# Side-chain swaps in a minibinder for a bacterial helix-turn-helix regulator

An arginine, long and positively charged, stands on a strand beside the helices that form most of this site. The target is a bacterial helix-turn-helix transcriptional regulator, and the binder is a helical miniprotein of 64 residues.

Target sequence: MLTPSYFAALADPTRFQIVTMLARRGRLAVAEIGREFSISAPAISQHLKVLKEAQVVLVEVQAQQRIYTINPEGIRDVEQWVNEVKQFWEQRLDALDLLLQEEVTQSNTNSSNNSTSIPRKRGKNHVK

Starting binder: SREEVRRFVYELGREEGLSPEDIREVADEALERYDAMPDDSPIDPALFAAFNLVMDLADRRQSR

Structure prediction before any mutation:
């Protein structure tokens, strides 16, 4: 389930890079992640706890090591949320277009109705 | 240093809600592993091993 804490966990540059590295490489142990960053082992460990608690990553114990992977459910939830936001945005732009078309039509009618054109049904009054 | 490993285990164990007895046992194991390392070894492998030990125990304590 997507929550704001999911995004808060990704807002840190180091945690963002850890997740990106997991996306490219798949499965990594704590030590492998630690070798890629020039920060202390406690700091890396704390970042991984934050990512796990926010359900950004999954942890599996294998051969007495903790192996980290991206949580595919979290990625799916982000994709869905982005698509919902895009749909709402598109619906608002469509509504604005209708309002602007009504203003243009009304303005054109006021400008031209006095003498030169007869209002007629152009195919755009109720298009799509 | 040994104290750095021990402090890490205690702080992490407390954050995870482990009992004082569990923290002491994990710290002893982590320090045993640290003591077995060559004298010039960097501390990071010992801290990662300690992290794994604490988190594995914490997961077992949450599993019922």
């Amino acid at each position: 389930m997507l929550t704001p804490s999911y995004f808060a966990a990704l807002a840190d540059p180091t945690r963002f890079q850890i997740v990106t590295m997991l996306a490219r490489r798949g499965r990594l142990a704590v030590a492998e992640i630690g070798r890629e960053f020039s920060i202390s082992a406690p700091a890396i460990s704390q970042h991984l706890k934050v990512l796990k608690e926010a359900q950004v990553v999954l942890v599996e114990v294998q051969a007495q090591q903790r192996i980290y992977t991206i949580n595919p459910e979290g990625i799916r939830d982000v994709e869905q949320w982005v698509n919902e936001v895009k749909q709402f945005w598109e619906q608002r732009l469509d509504a604005l277009d209708l309002l602007l078309q009504e203003e243009v039509t009304q303005s054109n009618t006021n400008s031209s109705n006095n003498s030169t054109s007869i209002p007629r049904k152009r195919g755009k009054n109720h298009v799509k | 240093s040994r104290e750095e490993v021990r402090r890490f285990v205690y702080e992490l164990g407390r954050e995870e809600g482990l009992s004082p007895e569990d923290i002491r046992e994990v710290a002893d194991e982590a320090l045993e592993r640290y003591d077995a390392m060559p004298d010039d070894s960097p501390i990071d492998p010992a801290l990662f091993a300690a992290f794994n030990l604490v988190m594995d125990l914490a997961d077992r304590r949450q599993s019922r």

Nothing here is measured: every structure and outcome is a prediction. Each round swaps binder residues in the reference, meaning the best design so far.

## Round 1: Phe48 to Tyr

What would you expect from tyrosine in place of Phe48, on the binder's third helix?

Result: Expect stronger binding, probably. The starting binder has no dependable placement on the target, whereas Tyr48 settles against the target's Val30, Ala31, Ala41 and Ile44. These nonpolar side chains plausibly suit a broad ring. This design becomes the reference.

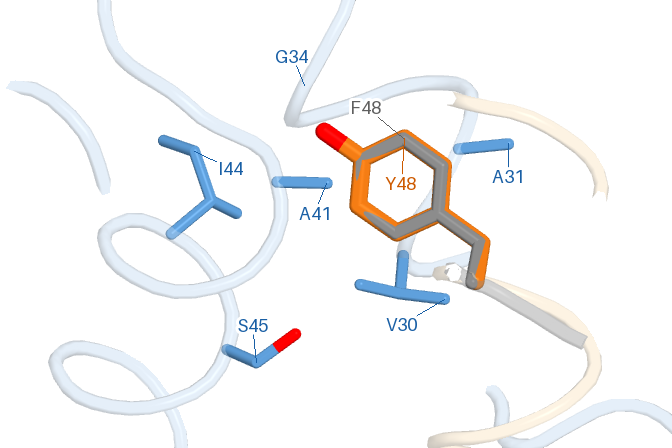
Tyrosine (orange) in place of Phe48 (gray), with target residues (blue) including Val30, Ala31, Ala41 and Ile44. These views use one predicted model apiece and draw its polar contacts as dashes; the discussion ignores those that don't recur across predictions.

## Round 2: Glu16 to Trp, Asp59 to Glu

Do tryptophan in place of Glu16 (first helix) and glutamate in place of Asp59 (third helix) weaken or strengthen the grip?

Result: They greatly weaken the predicted grip. In the reference, Glu16 forms a salt bridge with the target's Lys49, and Asp59 with its Arg66. One swap removes a charge, the other lengthens an acid, and either could explain why the variant finds no reliable pose.

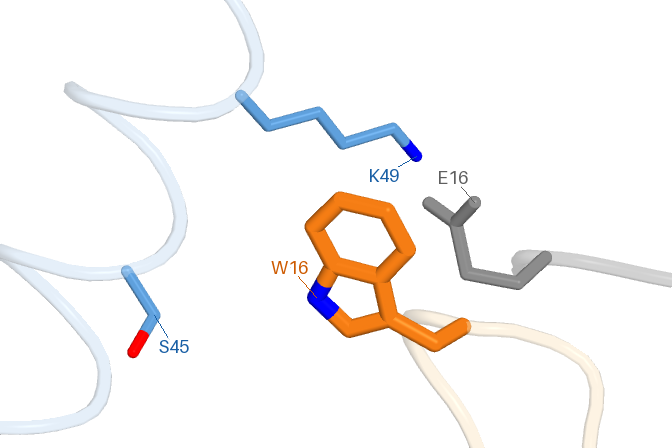
Tryptophan in place of Glu16, near the target's Ser45 and Lys49.

## Round 3: Phe8 to Val, Tyr48 to Ser

What do valine in place of Phe8, on the first helix, and serine in place of Tyr48 do to affinity?

Result: They leave predicted affinity about level. The binder shifts, and position 8 moves from the target's Pro42 to Ala41. Ser48 gives up the ring's packing but hydrogen-bonds to the target's Ala31 backbone and touches Gln65. The binder's Glu15 loses its bridge to Lys49 and joins Glu11 against the target's Pro42. Gains seem to offset losses, and the reference stays.

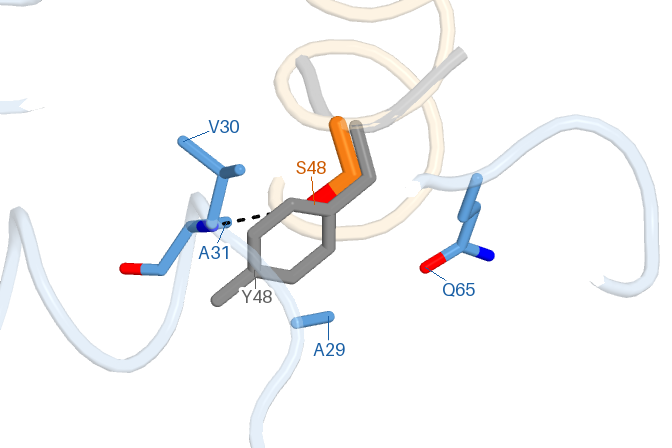
Serine in place of Tyr48 near the target's Ala31 and Gln65, with the old binder overlaid on the new pose.

## Round 4: Phe51 to Tyr

Briefly: tyrosine in place of Phe51, on the third helix, and binding?

Result: Predicted binding is impaired. Phe51 lies against the target's Val30, Ser45 and Lys49, while the variant cannot be placed reliably. The added hydroxyl may be awkward to fit there.

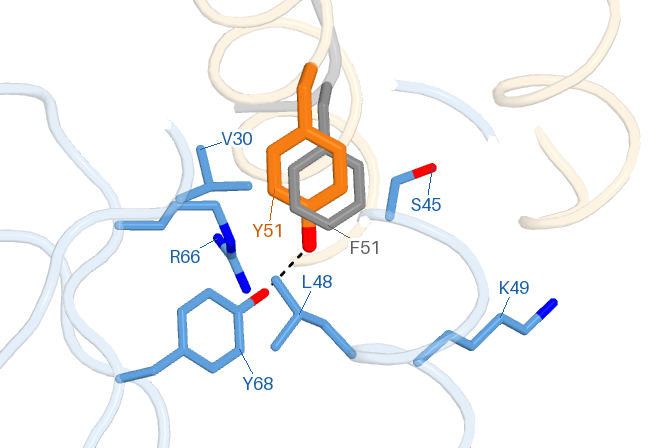
Tyrosine in place of Phe51, among the target's Val30, Ser45, Lys49 and Tyr68.

## Round 5: Glu16 to Arg

What would you expect from arginine in place of Glu16?

Result: Expect much weaker binding. The acid paired with the target's Lys49 becomes a like charge, and no convincing pose remains. Together with round 2, this suggests the negative charge matters.

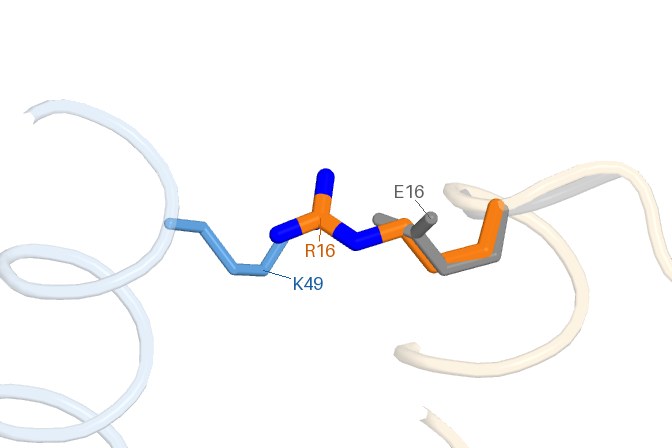
Arginine in place of Glu16 near the target's Lys49, overlaid on the reference pose.

## Round 6: Phe8 to Tyr

Does tyrosine in place of Phe8 weaken or strengthen the grip?

Result: It strengthens the predicted grip. Both rings rest on the target's Pro42, a common pairing for aromatics and proline, so the contacts do not explain the gain. Tyr8 joins Tyr48 in the new reference.

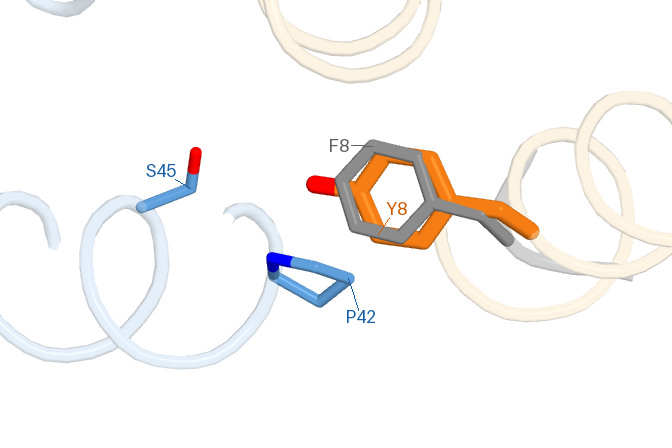
Tyrosine in place of Phe8, beside the target's Pro42 and Ser45.

## Round 7: Leu12 to Ala, Glu15 to Arg

What do alanine in place of Leu12 and arginine in place of Glu15, both on the first helix, do to affinity?

Result: They sharply reduce predicted affinity. In the reference, Leu12 only grazes the target's Lys49, while Glu15 forms a salt bridge with it. The variant has no trustworthy pose. Charge reversal is the likelier cause, though the swaps are not separated.

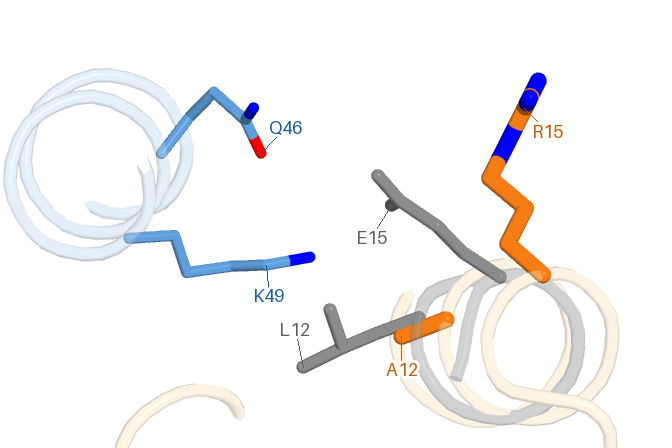
Alanine in place of Leu12 and arginine in place of Glu15 near the target's Gln46 and Lys49, overlaid on the reference pose.

## Round 8: Glu15 to Leu, Tyr48 to Lys

Briefly: leucine in place of Glu15, lysine in place of Tyr48, and binding?

Result: Predicted binding is badly impaired, and the placement becomes uncertain. Leucine cannot bridge to the target's Lys49, and lysine brings a charge to the nonpolar patch around the target's Val30. Either might be responsible.

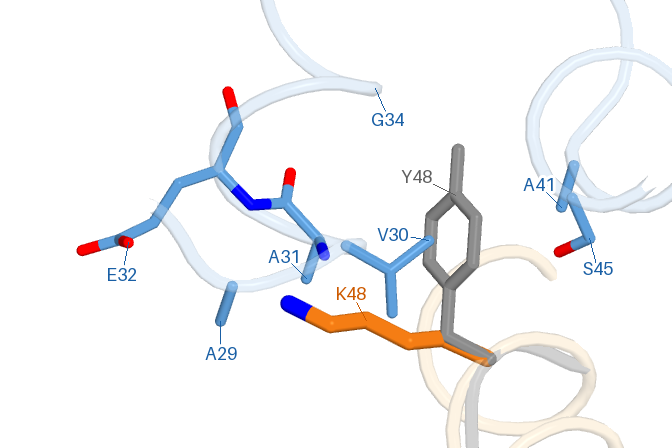
Lysine in place of Tyr48 near the target's Val30, Ala31 and Ala41, overlaid on the reference pose.

## Round 9: Tyr48 to Phe

What would you expect from phenylalanine in place of Tyr48?

Result: Expect weaker binding, likely. Phenylalanine keeps tyrosine's packing partners and also touches the target's Gly34. The preference for tyrosine agrees with round 1, but these contacts do not account for it.

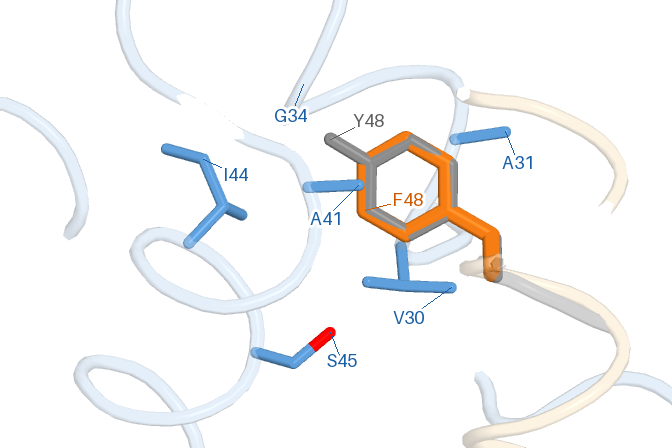
Phenylalanine in place of Tyr48, by the target's Val30, Ala31, Gly34, Ala41 and Ile44.

## Round 10: Asp59 to Ala

Does alanine in place of Asp59 weaken or strengthen the grip?

Result: It weakens the predicted grip severely. A methyl group cannot replace the salt bridge to the target's Arg66, and the binder no longer settles convincingly. That charge pair appears to be an anchor.

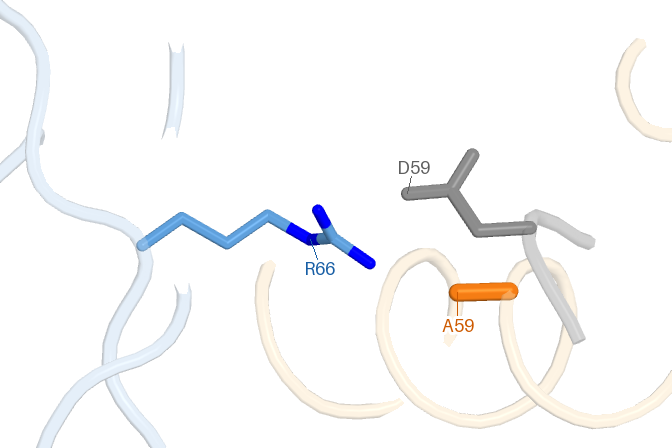
Alanine in place of Asp59, near the target's Arg66.

## Round 11: Glu15 to His

What does histidine in place of Glu15 do to affinity?

Result: It greatly reduces predicted affinity, leaving no dependable pose. Histidine is polar but offers the target's Lys49 no negative charge. This lone swap suggests that losing the acid could also suffice to explain rounds 7 and 8.

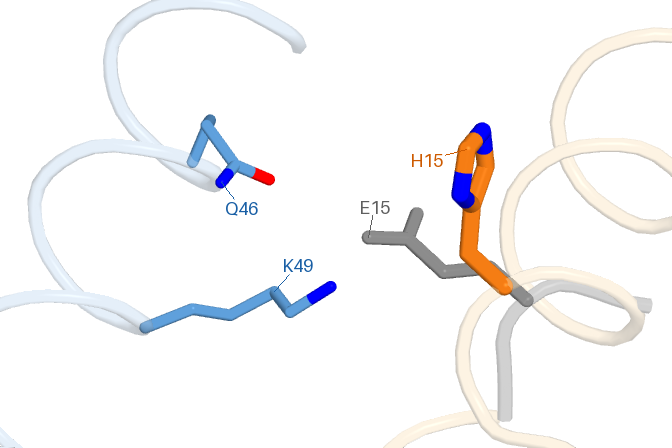
Histidine in place of Glu15, near the target's Gln46 and Lys49.

## Round 12: Pro45 to Glu, Asp56 to Asn

Briefly: glutamate in place of Pro45, asparagine in place of Asp56, both on the third helix, and binding?

Result: Predicted binding improves greatly. Pro45 has no lasting target contact, whereas Glu45 forms a salt bridge with the target's Arg35. Asn56 stays against the target's Val61 and trades aspartate's bridge to Arg66 for packing and hydrogen bonding with it. Its amide, a donor as well as an acceptor, also bonds to the target's Gln64 backbone. The binder's Tyr48 now reaches the target's Gly34 too. Neither swap can be credited alone, and both enter the reference.

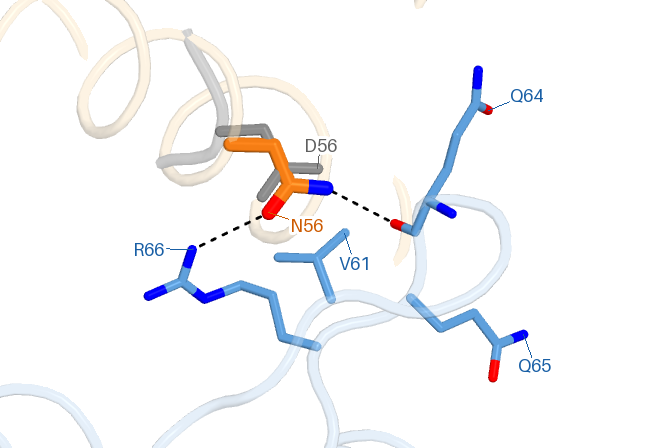
Asparagine in place of Asp56, beside the target's Val61, Gln64 and Arg66.

## Round 13: Met55 to Glu

What would you expect from glutamate in place of Met55, on the third helix?

Result: Expect roughly unchanged binding. Both side chains lie against the target's Lys49 and Arg66, with no salt bridge from glutamate. The hydrogen bond to Arg66 comes from the binder's backbone, which may explain the tolerance. The reference keeps Met55.

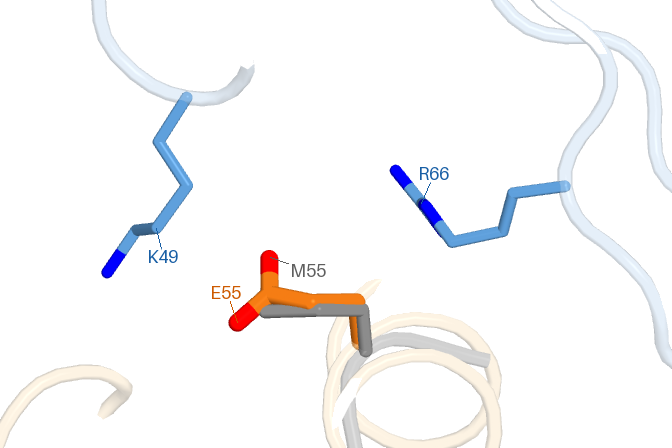
Glutamate in place of Met55, by the target's Lys49 and Arg66.

## Round 14: Arg7 to Ala, Met55 to Glu

Do alanine in place of Arg7, on the first helix, and glutamate in place of Met55 weaken or strengthen the grip?

Result: Neither, as the predicted grip is essentially unchanged. Position 7 has no persistent target contact either way, and Glu55 behaves as before. The binder's Asp59 gains a bridge to the target's Lys52 without evident benefit. Neither swap is kept.

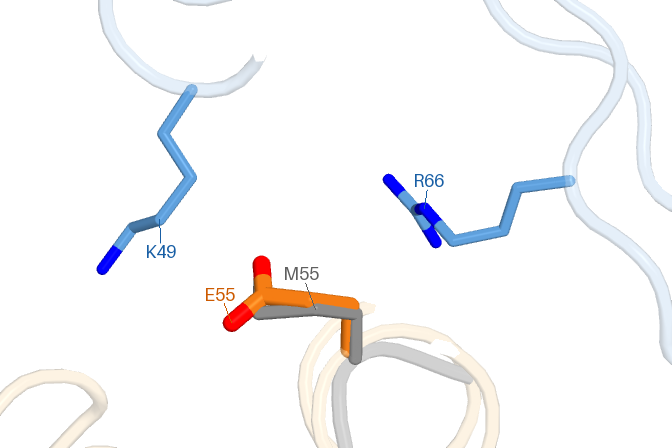
Glutamate in place of Met55, with the target's Lys49 and Arg66.

## Round 15: Arg33 to Ser, Asn52 to Ser

What do serine in place of Arg33 (second helix) and serine in place of Asn52 (third helix) do to affinity?

Result: They leave predicted affinity much as it is. Arg33 only brushes the target's Gln64, so losing that contact probably costs little. Ser52, like asparagine, is small and polar and rests on the target's Arg66. The reference stays.

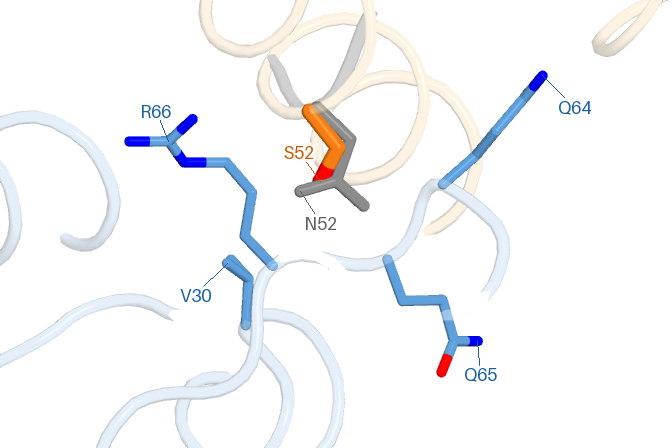
Serine in place of Asn52, near the target's Val30, Gln64 and Arg66.

## Round 16: Glu16 to Leu, Phe51 to Tyr

Briefly: leucine in place of Glu16, tyrosine in place of Phe51, and binding?

Result: Predicted binding is heavily impaired. Leu16 merely skims the target's Lys49, so the salt bridge is gone. Tyr51 keeps the target's Val30 and Ser45, exchanges Lys49 for Arg66 and hydrogen-bonds to its Tyr68. The binder's Asn52 also bonds to the Arg66 backbone. These new bonds apparently fail to compensate, and rounds 4 and 5 cast suspicion on both swaps.

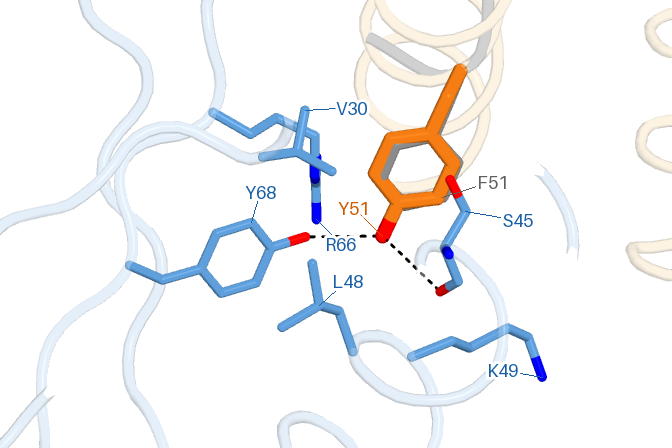
Tyrosine in place of Phe51, with the target's Val30, Ser45, Arg66 and Tyr68.

## Round 17: Asn52 to Met, Asp59 to Ser

What would you expect from methionine in place of Asn52 and serine in place of Asp59?

Result: Expect far weaker binding. Both original residues meet the target's Arg66, and the variant has no credible placement. Losing the Asp59 bridge could be enough, as in round 10, so methionine's effect is unknown.

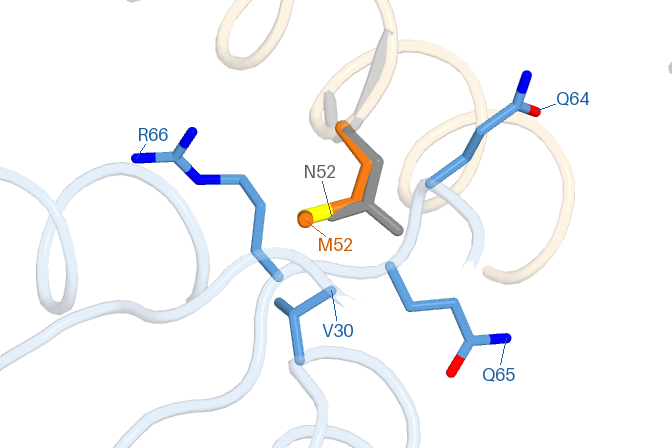
Methionine in place of Asn52 near the target's Gln65 and Arg66, overlaid on the reference pose.

## Round 18: Asp44 to Tyr, Phe51 to Val

Do tyrosine in place of Asp44, on the third helix, and valine in place of Phe51 weaken or strengthen the grip?

Result: They markedly weaken the predicted grip, and the pose becomes unreliable. Asp44 touches the target's Ala41 and hydrogen-bonds to its backbone, a fit that a bulky ring may spoil. Valine may be too short to cover the target's Val30, Ser45 and Lys49 as Phe51 does. Their shares cannot be separated.

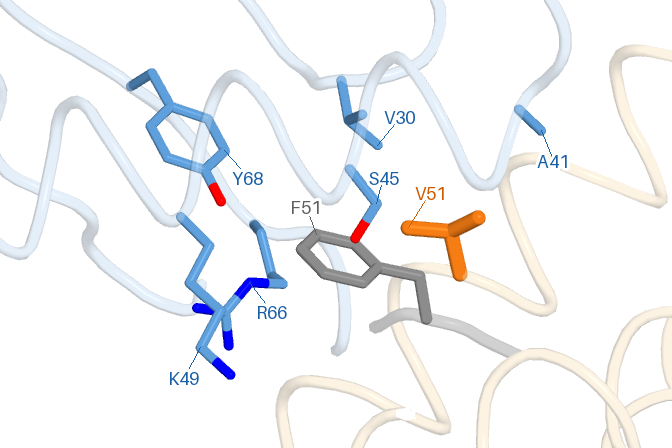
Valine in place of Phe51, near the target's Val30, Ser45 and Lys49.

## What this target wants

The best design comes from round 12 and carries Tyr8, Glu45, Tyr48 and Asn56. Its interface is modelled with confidence, and its predicted binding is far better than the starting binder's.

Final binder: SREEVRRYVYELGREEGLSPEDIREVADEALERYDAMPDDSPIDEALYAAFNLVMNLADRRQSR

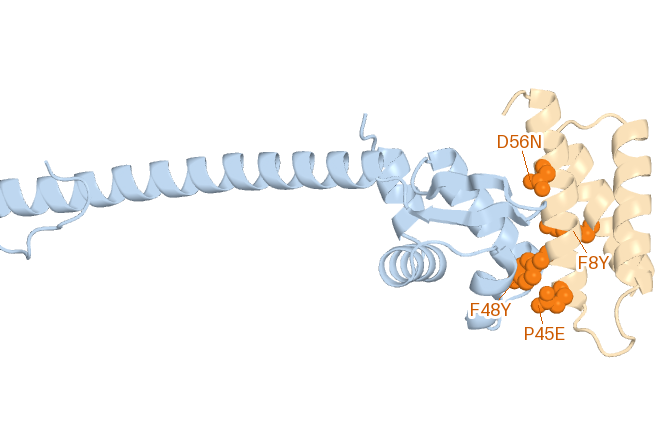
The final complex, with the target pale blue, the binder pale orange and side chains that differ from the start as orange spheres.

The predictions favor acids facing the target's positive charges: Glu15 and Glu16 at Lys49, and Asp59 at Arg66. They also favor the combination of Glu45, reaching the target's Arg35, and Asn56, bonding to its Gln64 backbone and Arg66.

For packing, they favor Tyr8 on the target's Pro42, Tyr48 on its Val30–Ala41 patch, and Phe51 against its Val30, Ser45 and Lys49. The binder's Asp44 and Leu47 complete the contact around the target's Ala41, though neither is tested alone. Binder positions 7, 33, 52 and 55 tolerate some change.

The predictions argue against removing or reversing the charge at binder positions 15, 16 and 59, and against treating phenylalanine and tyrosine as interchangeable: the hydroxyl is favored at 8 and 48 but disfavored at 51.